The starting design was a nanobody modeled against a RelE/ParE family toxin from a type II toxin-antitoxin system of an unclassified Rhizobium. It sat with CDR3 along a helical stretch of the toxin and with CDR1 and CDR2 against the neighboring strands. All structures and binding effects described here were computed, and none has been tested by experiment.

Target sequence: MKVVLTLKAASDLRAINDYISLTDPNAALSIVRRLRASMRALGDMPERFSVLPGYEETGLRRRVEGNHLIIYEISLGRVYIVHVVHGASDLEALLRGRGREQPSDGG

Starting nanobody: QVQLVESGGALVQPGGSLRLSCAASGFTVRDVLMRWYRQAPGKEREWVAGMIPGDDETSYEDSVKGRFTISRDDARNTVYLQMNSLKPEDTAVYYCNVLEYPLYWGQGTQVTVSS

The predicted pose of the binder on its target:
């Protein structure tokens, strides 16, 4: 199944890279590489990761990669990567288009 | 903050046409996947149409294909749904929605197709 990285998710990856690079550029590179690999792998059997708890009606699913969540939707025969966020992010605010995605609940 | 304001809904006769508007703020419509949903009384909200950012590739639910067209005006930051050959089963409240901000819902705009 084709995996599509939305512009928002691409922006999320850049933000993750930029934030971590302030202290450790090599860690940033490693984390972004792992996230990209996990996203590409969603093209295979994307239904086996859980629906996003508390948001089941949205059709959103999550895949955990390290301390980050890859939030995606299976639609129109494709996997859309919608967000990539730190696990402590305020998902309600993020999914409603309010406030900053990272780090939303305490930095 | 994301805001979406739907407008253009009306009472029309079967076979008629309408154009709905979705004025967006807090983001650039060109950069996101904009989509239309509708909800008839007593039914679940259903997807109608979507527009993929960048190349403006569009997709439609089978029952509206060939009759409805989604389009975008980047200068006005607005998305449209042109609805032609309207049928009574198209009666619903129409909402625009953003894939990236899926929990945001505006008030919607009522379309009623009746003689």
């Amino acid at each position: 199944m084709k995996v599509v990285l939305t512009l928002k998710a691409a922006s999320d990856l850049r933000a993750i890279n930029d934030y971590i690079s302030l202290t450790d550029p090599n860690a940033a590179l490693s984390i972004v590489r792992r996230l990209r690999a996990s996203m590409r792998a969603l093209g295979d059997m994307p239904e086996r990761f859980s629906v996003l708890p508390g948001y089941e009606e949205t059709g959103l699913r999550r895949r955990v990669e390290g301390n980050h969540l890859i939030i995606y939707e299976i639609s129109l025969g494709r996997v859309y990567i919608v967000h990539v966020v730190h696990g402590a992010s305020d998902l309600e605010a993020l999914l409603r288009g309010r406030g900053r995605e990272q780090p939303s609940d305490g930095g | 903050q994301v805001q979406l304001v739907e407008s253009g809904g009306a009472l029309v006769q079967p076979g008629g046409s309408l154009r709905l508007s979705c004025a967006a703020s807090g983001f650039t419509v060109r950069d996101v996947l904009m989509r239309w949903y509708r909800q008839a009384p007593g039914k679940e909200r259903e997807w109608v149409a979507g527009m993929i950012p960048g190349d403006d590739e569009t997709s439609y639910e089978d029952s509206v294909k060939g009759r409805f067209t989604i389009s975008r005006d980047d200068a006005r930051n607005t998305v449209y749904l042109q609805m032609n050959s309207l049928k009574p089963e198209d009666t619903a409240v129409y909402y625009c929605n953003v894939l990236e901000y899926p929990l945001y819902w505006g008030q919607g705009t009522q379309v009623t197709v009746s003689s």

Residues are numbered sequentially along each chain, without an antibody numbering scheme. The nanobody's R35 and E57 formed salt bridges with the target's E73 and R78, respectively, and its framework residue W47 rested on the target's L76. CDR3 ran from L99, on the target's strands, to L103 and Y104, beside the target's L95 and R96. Each design was made from the best one so far, called the reference, and compared with it. The starting nanobody was the initial reference.

The first design was E100D+Y101S+L103Q, all in CDR3. E100 had lain against the target's V82 with a backbone hydrogen bond to H83, and Y101 had covered the target's G97. L103 had nestled among the target's Y55, T58, L95 and R96, with backbone hydrogen bonds to the latter pair. The design ranked far worse and had no reliable pose. Shortening two side chains and making a leucine polar probably stripped too much nonpolar surface from the loop, though the mutations' separate effects could not be told apart.

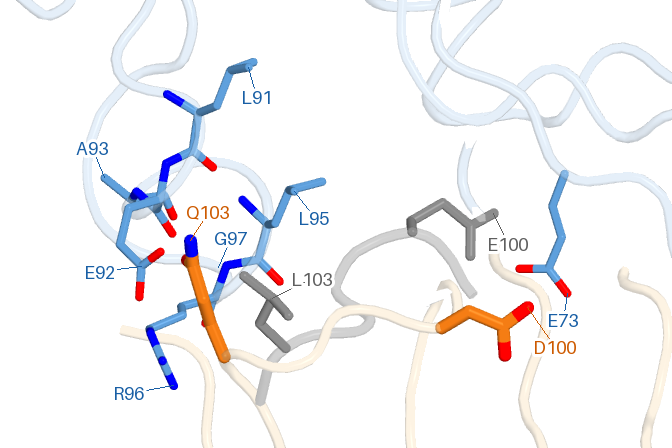
L103Q and E100D overlaid on the reference pose near the target's E73, L95, R96 and G97, with old side chains in gray, new ones in orange and target residues in blue. Dashes in these pictures mark polar contacts in a single prediction; the text follows the consensus of the predictions, so the two can differ.

I52V shortened a CDR2 side chain that had only grazed the target's R78 and Y80. It was predicted to strengthen binding and became the reference. The valine lightly touched those residues and L76, while the nanobody's L33 gained packing against the target's L76. The smaller side chain may have let its neighbors settle closer to the target.

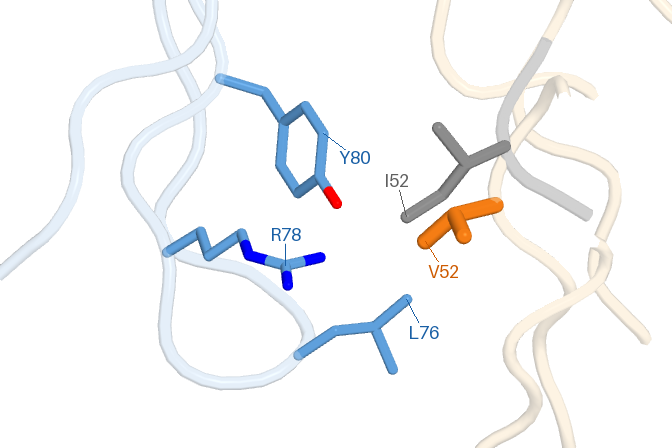
I52V beside the target's L76, R78 and Y80.

D31L+L33N+S59Q changed CDR1 and CDR2 together. D31 had rested on the target's L7, L33 on L76 and Y80, and S59 on L76. The combination ranked better, and all three mutations were carried forward. Q59 kept the L76 contact and added a hydrogen bond to the target's Y80, whereas L31 only brushed L7 and N33 only brushed T6 and Y80. In CDR3, E100, P102 and L103 gained contacts with the target's K8, T58 and E92, respectively. P102 lost contact with the target's L60, and the backbone hydrogen bonds from V2 to the target's G97 and from L103 to its R96 disappeared. Glutamine's longer polar reach was a plausible source of the gain, but it was not tested alone.

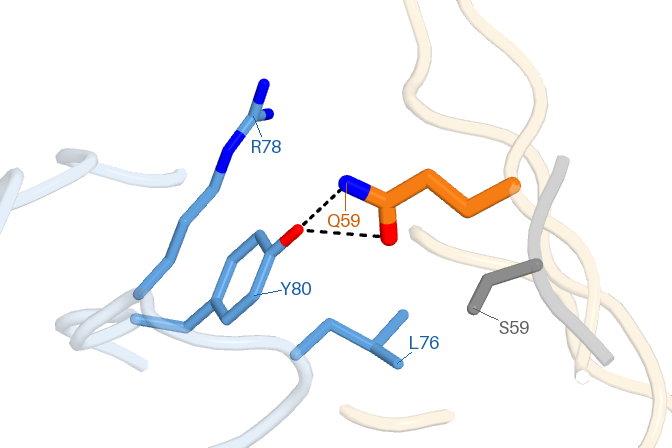
S59Q with the target's L76, R78 and Y80.

R35S replaced the CDR1 arginine that paired with the target's E73. It was predicted to weaken binding greatly, and the complex could not be modeled with confidence. Serine is short and uncharged, so it presumably left the glutamate without a partner.

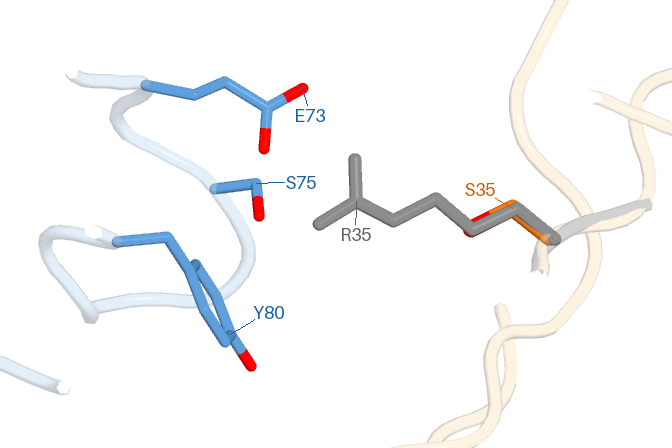
R35S overlaid on the reference pose near the target's E73, S75 and Y80.

R35L put a nonpolar side chain in place of the same salt bridge to the target's E73. This too ranked far worse, with no dependable pose. Leucine restored some of the bulk that serine lacked, which suggested that the site needed arginine's charge and reach more than simple filling.

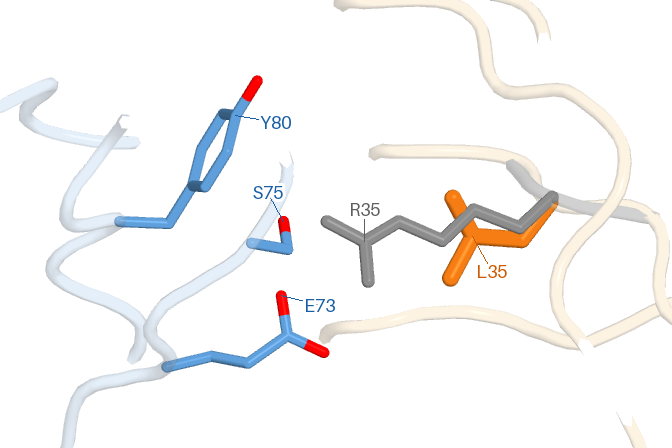
R35L on the reference pose, with the target's E73, S75 and Y80.

G26N added a side chain at a CDR1 position that had no consistent contact with the target. The mutation was predicted to diminish binding sharply, and no convincing pose emerged. The contacts offered no explanation.

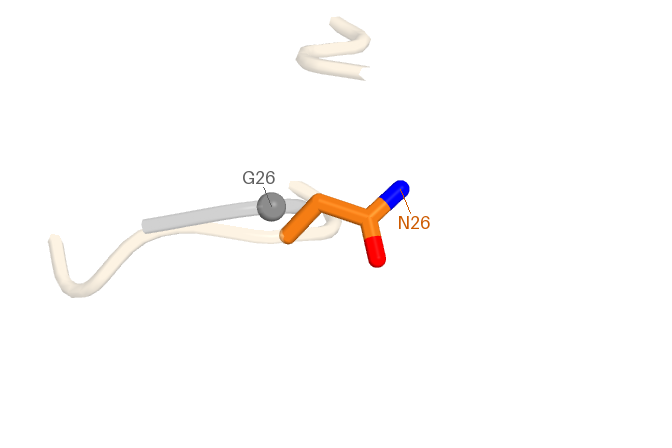
G26N overlaid on the reference pose, with no target residue near enough to be drawn.

R35H+P53I+Y101E touched every CDR. R35 had held the salt bridge to the target's E73, P53 had lain against its L7, and Y101 against its G97. The design ranked far below the reference and could not be placed reliably. Histidine is shorter than arginine and mostly neutral, so loss of the salt bridge was a likely contributor. The effects of the other mutations could not be separated from it.

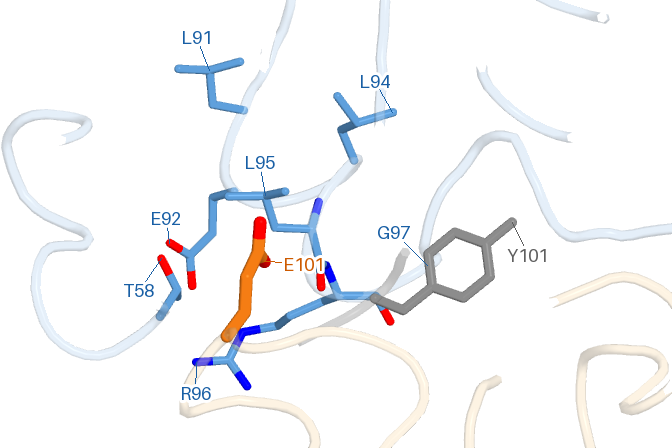
Y101E on the reference pose near the target's E92, L94, L95, R96 and G97.

P102L+L103M exchanged neighboring nonpolar residues in CDR3. P102 had touched the target's T58 and L95, while L103 had met Y55, E92, L95 and R96 and made a backbone hydrogen bond with L95. The pair was predicted to weaken binding substantially, although a pose was retained. L102 lay against the target's T58 and L60 and formed a backbone hydrogen bond with L95. M103 kept most of the leucine's contacts, traded E92 for T58 and hydrogen bonded to R96 through the backbone. The nanobody's V2 regained its bond to the target's G97, and Y104 leaned on the target's R96. These contacts did not account for the drop, though replacing both residues with more flexible ones may have loosened the loop.

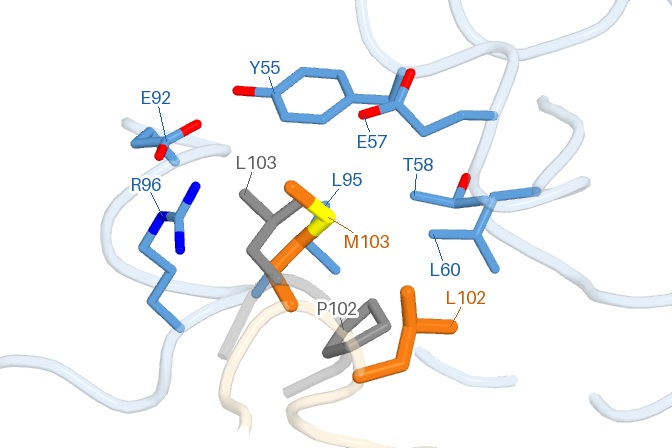
L103M and P102L among the target's Y55, T58, L60, E92, L95 and R96.

R35H+L99N+Y101V altered the arginine paired with the target's E73, the leucine lying across its E73, Y80 and V82, and the tyrosine over its G97. It ranked far worse and yielded no trustworthy pose. The design gave up a charge, a hydrophobic contact and an aromatic ring at once, and any of these losses might have been enough.

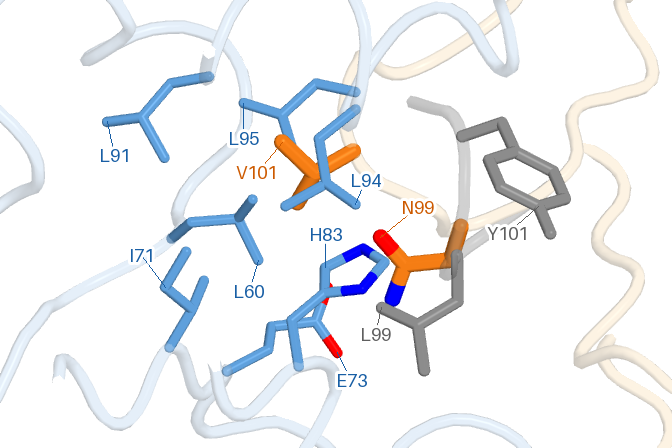
L99N and Y101V overlaid on the reference pose near the target's L60, E73, H83 and L95.

Y101S, made alone, removed the ring that covered the target's G97. Predicted binding was greatly diminished, and the pose became uncertain. Glycine leaves the backbone exposed for a flat ring to lie against, and serine was probably too small to cover that surface. The tyrosine may also have helped hold CDR3 in shape.

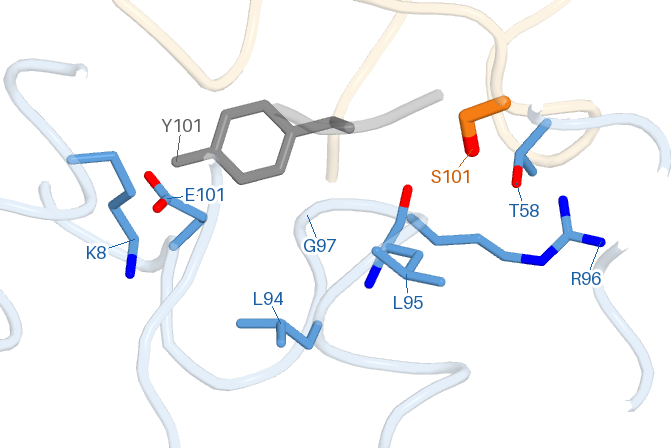
Y101S on the reference pose near the target's L94, L95, R96 and G97.

R35T+L103Q placed neutral polar residues at the salt bridge to the target's E73 and at the leucine contact with its Y55, E92, L95 and R96. The design ranked much worse, without a reliable pose. Threonine could not supply arginine's charge, and glutamine was probably less suited than leucine to the target's Y55 and L95. Because other R35 mutations had been so costly alone, the result said little about L103Q itself.

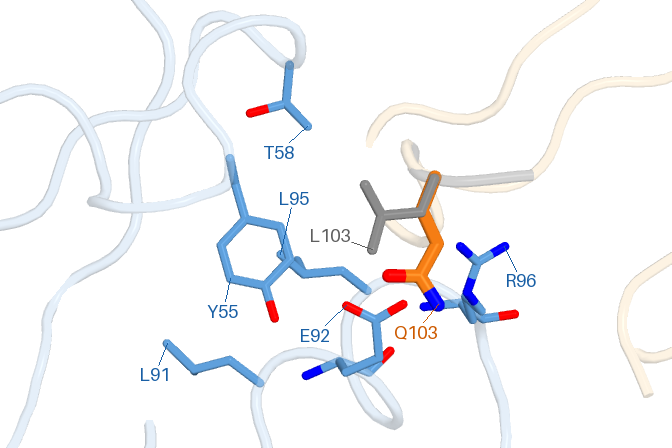
L103Q overlaid on the reference pose beside the target's Y55, T58, E92, L95 and R96.

E100D+Y101S shortened adjacent CDR3 side chains. E100 had touched the target's K8 and V82 and made a backbone hydrogen bond to H83, while Y101 had rested on G97. The mutations were predicted to weaken binding severely, and no pose was well supported. Y101S had done as much by itself, so it remained unclear whether aspartate could serve at position 100.

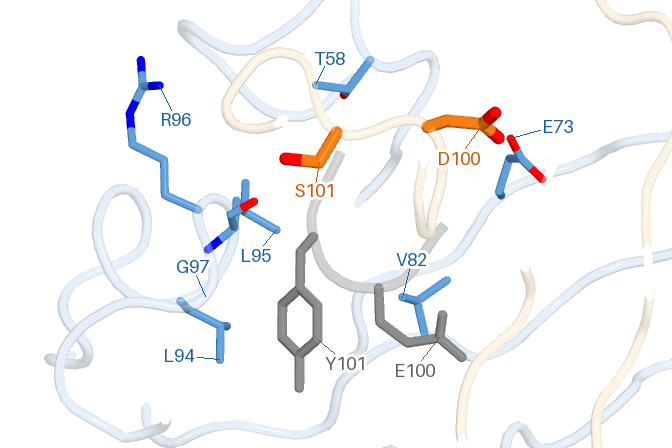
E100D and Y101S on the reference pose near the target's E73, V82, L95 and G97.

G26L+P53E changed the CDR1 glycine, which lacked a steady target contact, and the CDR2 proline beside the target's L7. The pair was predicted to boost binding and became the new reference. E53 lay against the target's T6 and L7 and hydrogen bonded to the backbone of L7, while L26 lightly touched the target's Q102. A carboxylate can accept a hydrogen bond from an exposed backbone amide, which proline's side chain cannot do. That made E53 the likelier contributor, although neither mutation was isolated. The result also showed that, despite G26N, position 26 did not have to be glycine.

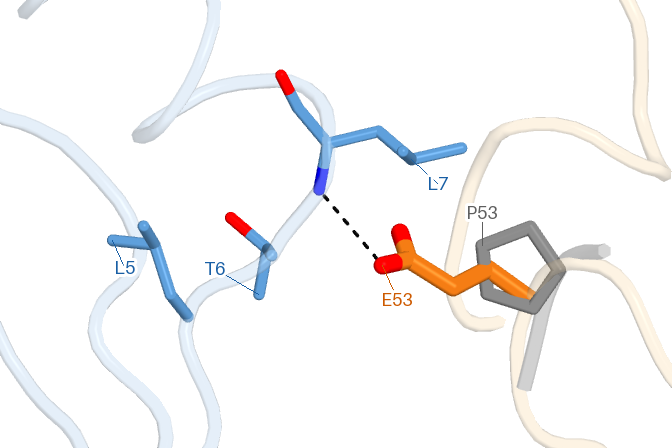
P53E alongside the target's L5, T6 and L7.

L103K+Y104F changed the end of CDR3. In the new reference, L103 had contacted the target's Y55, E92, L95 and R96, with backbone hydrogen bonds to both L95 and R96. Y104 had only skimmed that same pair. The design ranked far worse and lacked a credible pose. Lysine put a positive charge into a partly nonpolar site beside the target's R96, which seemed a likelier cause than removing a hydroxyl from the tyrosine.

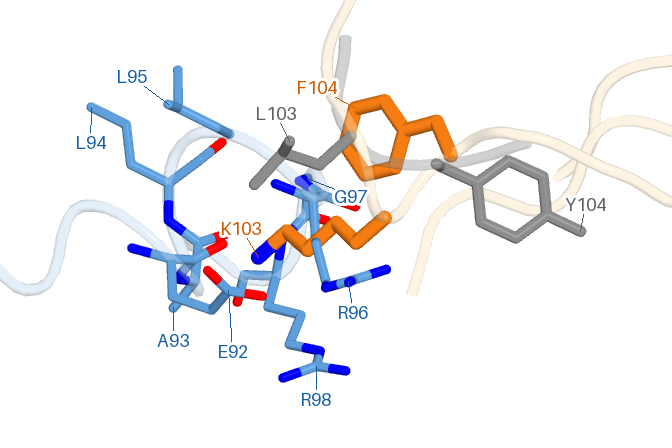
L103K and Y104F overlaid on the reference pose near the target's E92, L95, R96 and G97.

Y101G+P102L+L103S rewrote the stretch of CDR3 that met the target's G97 through Y101, T58 and L95 through P102, and the Y55 and L95 patch through L103. A large loss of binding was predicted, and the nanobody could not be positioned with confidence. Glycine and serine removed much of the loop's contact surface, and losing the proline while adding a glycine probably made it floppier as well.

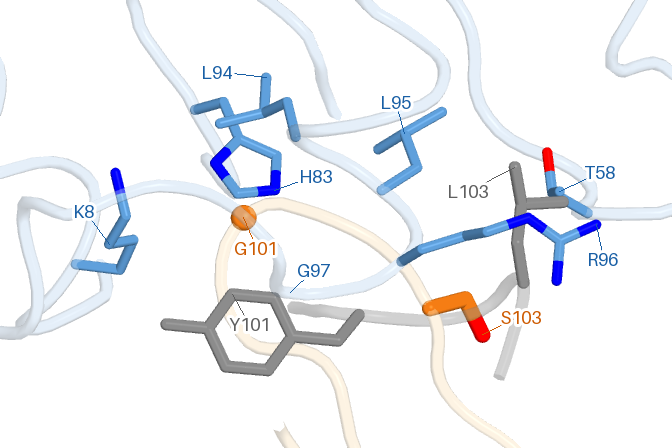
Y101G and L103S on the reference pose near the target's T58, L95, R96 and G97.

L99K introduced a positive charge where the CDR3 leucine had lain across the target's E73, Y80 and V82. It ranked far worse, with no settled pose. Although lysine could in principle pair with E73, that glutamate already had the nanobody's R35 as a partner. The target's Y80 and V82 probably favored a compact nonpolar neighbor.

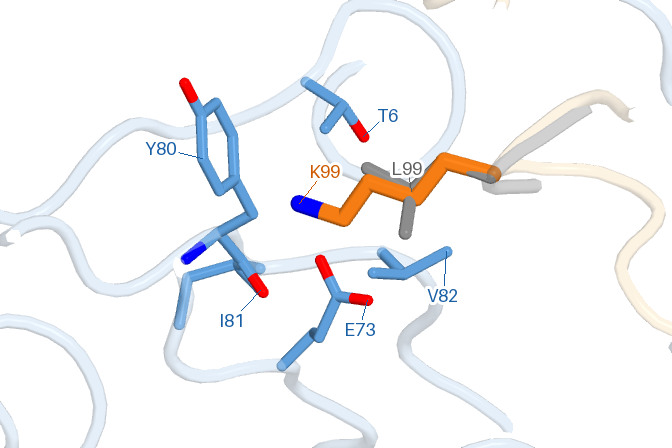
L99K overlaid on the reference pose near the target's E73, Y80 and V82.

Y101S was then made in the reference carrying L26 and E53, where the tyrosine still covered the target's G97. It was again predicted to weaken binding greatly and gave no reliable pose. The improvement elsewhere evidently did not make up for the missing ring.

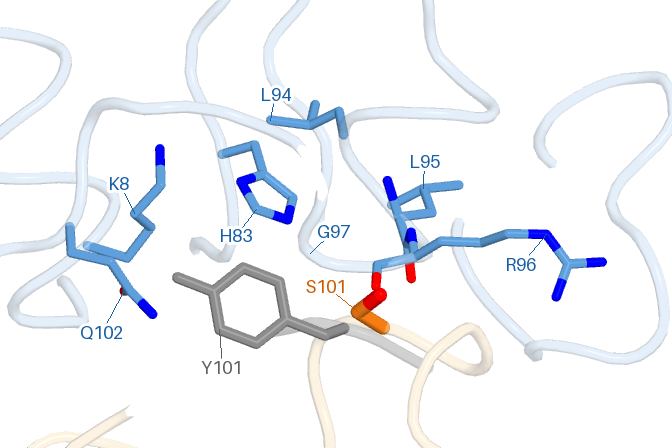
Y101S on the reference pose with the target's K8, L95, R96, G97 and Q102.

F27W+N33T changed CDR1 residues with only glancing contacts, F27 with the target's Q102 and N33 with its T6 and Y80. The design ranked much worse, and the nanobody adopted a different pose. There, T33 lay against the target's Y80 and hydrogen bonded to it, while W27 had no consistent target contact. The larger ring or the branched threonine may have reshaped CDR1, and the local hydrogen bond apparently did not offset the wider rearrangement.

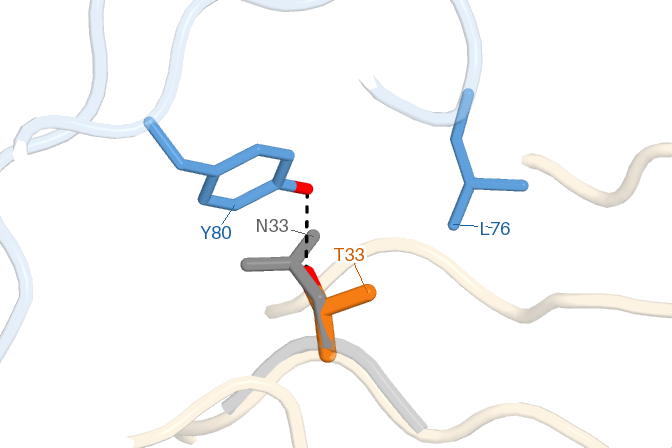
N33T near the target's L76 and Y80, with the reference nanobody overlaid on the variant's pose.

P102M replaced the CDR3 proline that touched the target's T58 and L95. It ranked about the same, and the reference was kept. M102 met the target's T58 and L60 and formed a backbone hydrogen bond with L95, while L103 gained contact with the target's T58 and Y104 with its R96. These gains may have been balanced by the loss of proline's rigidity. Proline was therefore not essential, although this did not establish which mutation had harmed P102L+L103M.

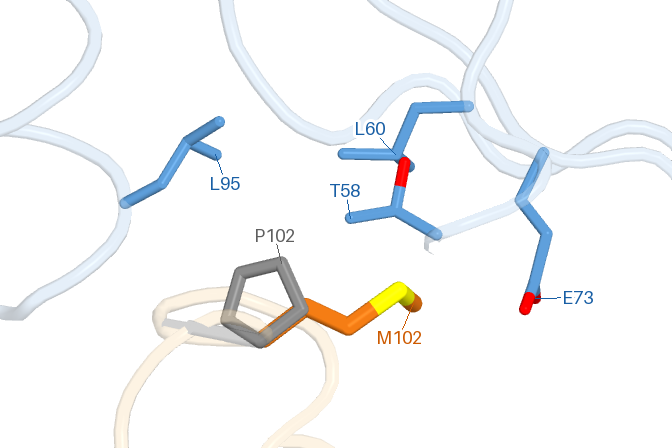
P102M with the target's T58, L60, E73 and L95.

The best design overall was the reference carrying G26L+D31L+L33N+I52V+P53E+S59Q. It ranked far better than the start and had a confidently predicted interface, with the CDR3 sequence unchanged.

Final nanobody: QVQLVESGGALVQPGGSLRLSCAASLFTVRLVNMRWYRQAPGKEREWVAGMVEGDDETQYEDSVKGRFTISRDDARNTVYLQMNSLKPEDTAVYYCNVLEYPLYWGQGTQVTVSS

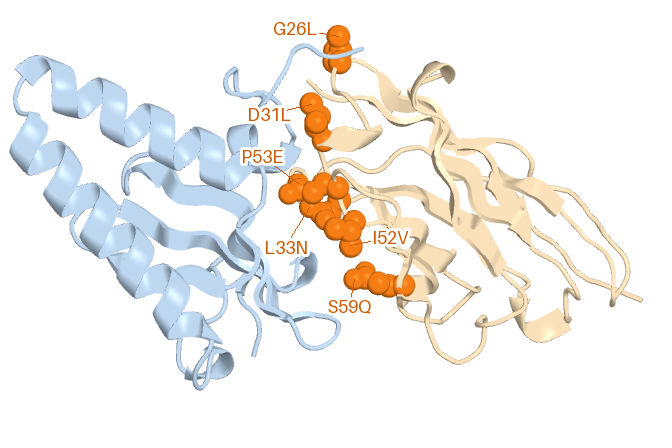
The whole final complex, with the target in pale blue, the nanobody in pale orange and side chains that differ from the start as orange spheres.

Against this target, the predictions favored a long, positively charged side chain at nanobody position 35, where arginine paired with the target's E73 and, in the final model, hydrogen bonded to S75. They also favored a nonpolar leucine at 99 against the target's Y80 and V82, and a tyrosine ring at 101 over its G97. Leucine at 103, beside the target's Y55 and L95, was preferred too, though it was only ever changed in combination. Position 102 accepted proline or methionine. The nanobody's W47 on the target's L76, E57 paired with R78, and E100 on K8 and V82 completed this surface, but their individual importance was not established.

The predicted gains came from CDR1 and CDR2. They involved a smaller valine at 52 and, within combined mutations, a glutamate at 53 reaching the target's L7 backbone and a glutamine at 59 reaching its Y80. The predictions argued against removing the charge at 35, adding one at 99, shrinking the ring at 101 or putting polar residues at 103. They also called for care at 26, 27 and 33, where some mutations disrupted the pose even though the original residues made little or no contact with the target.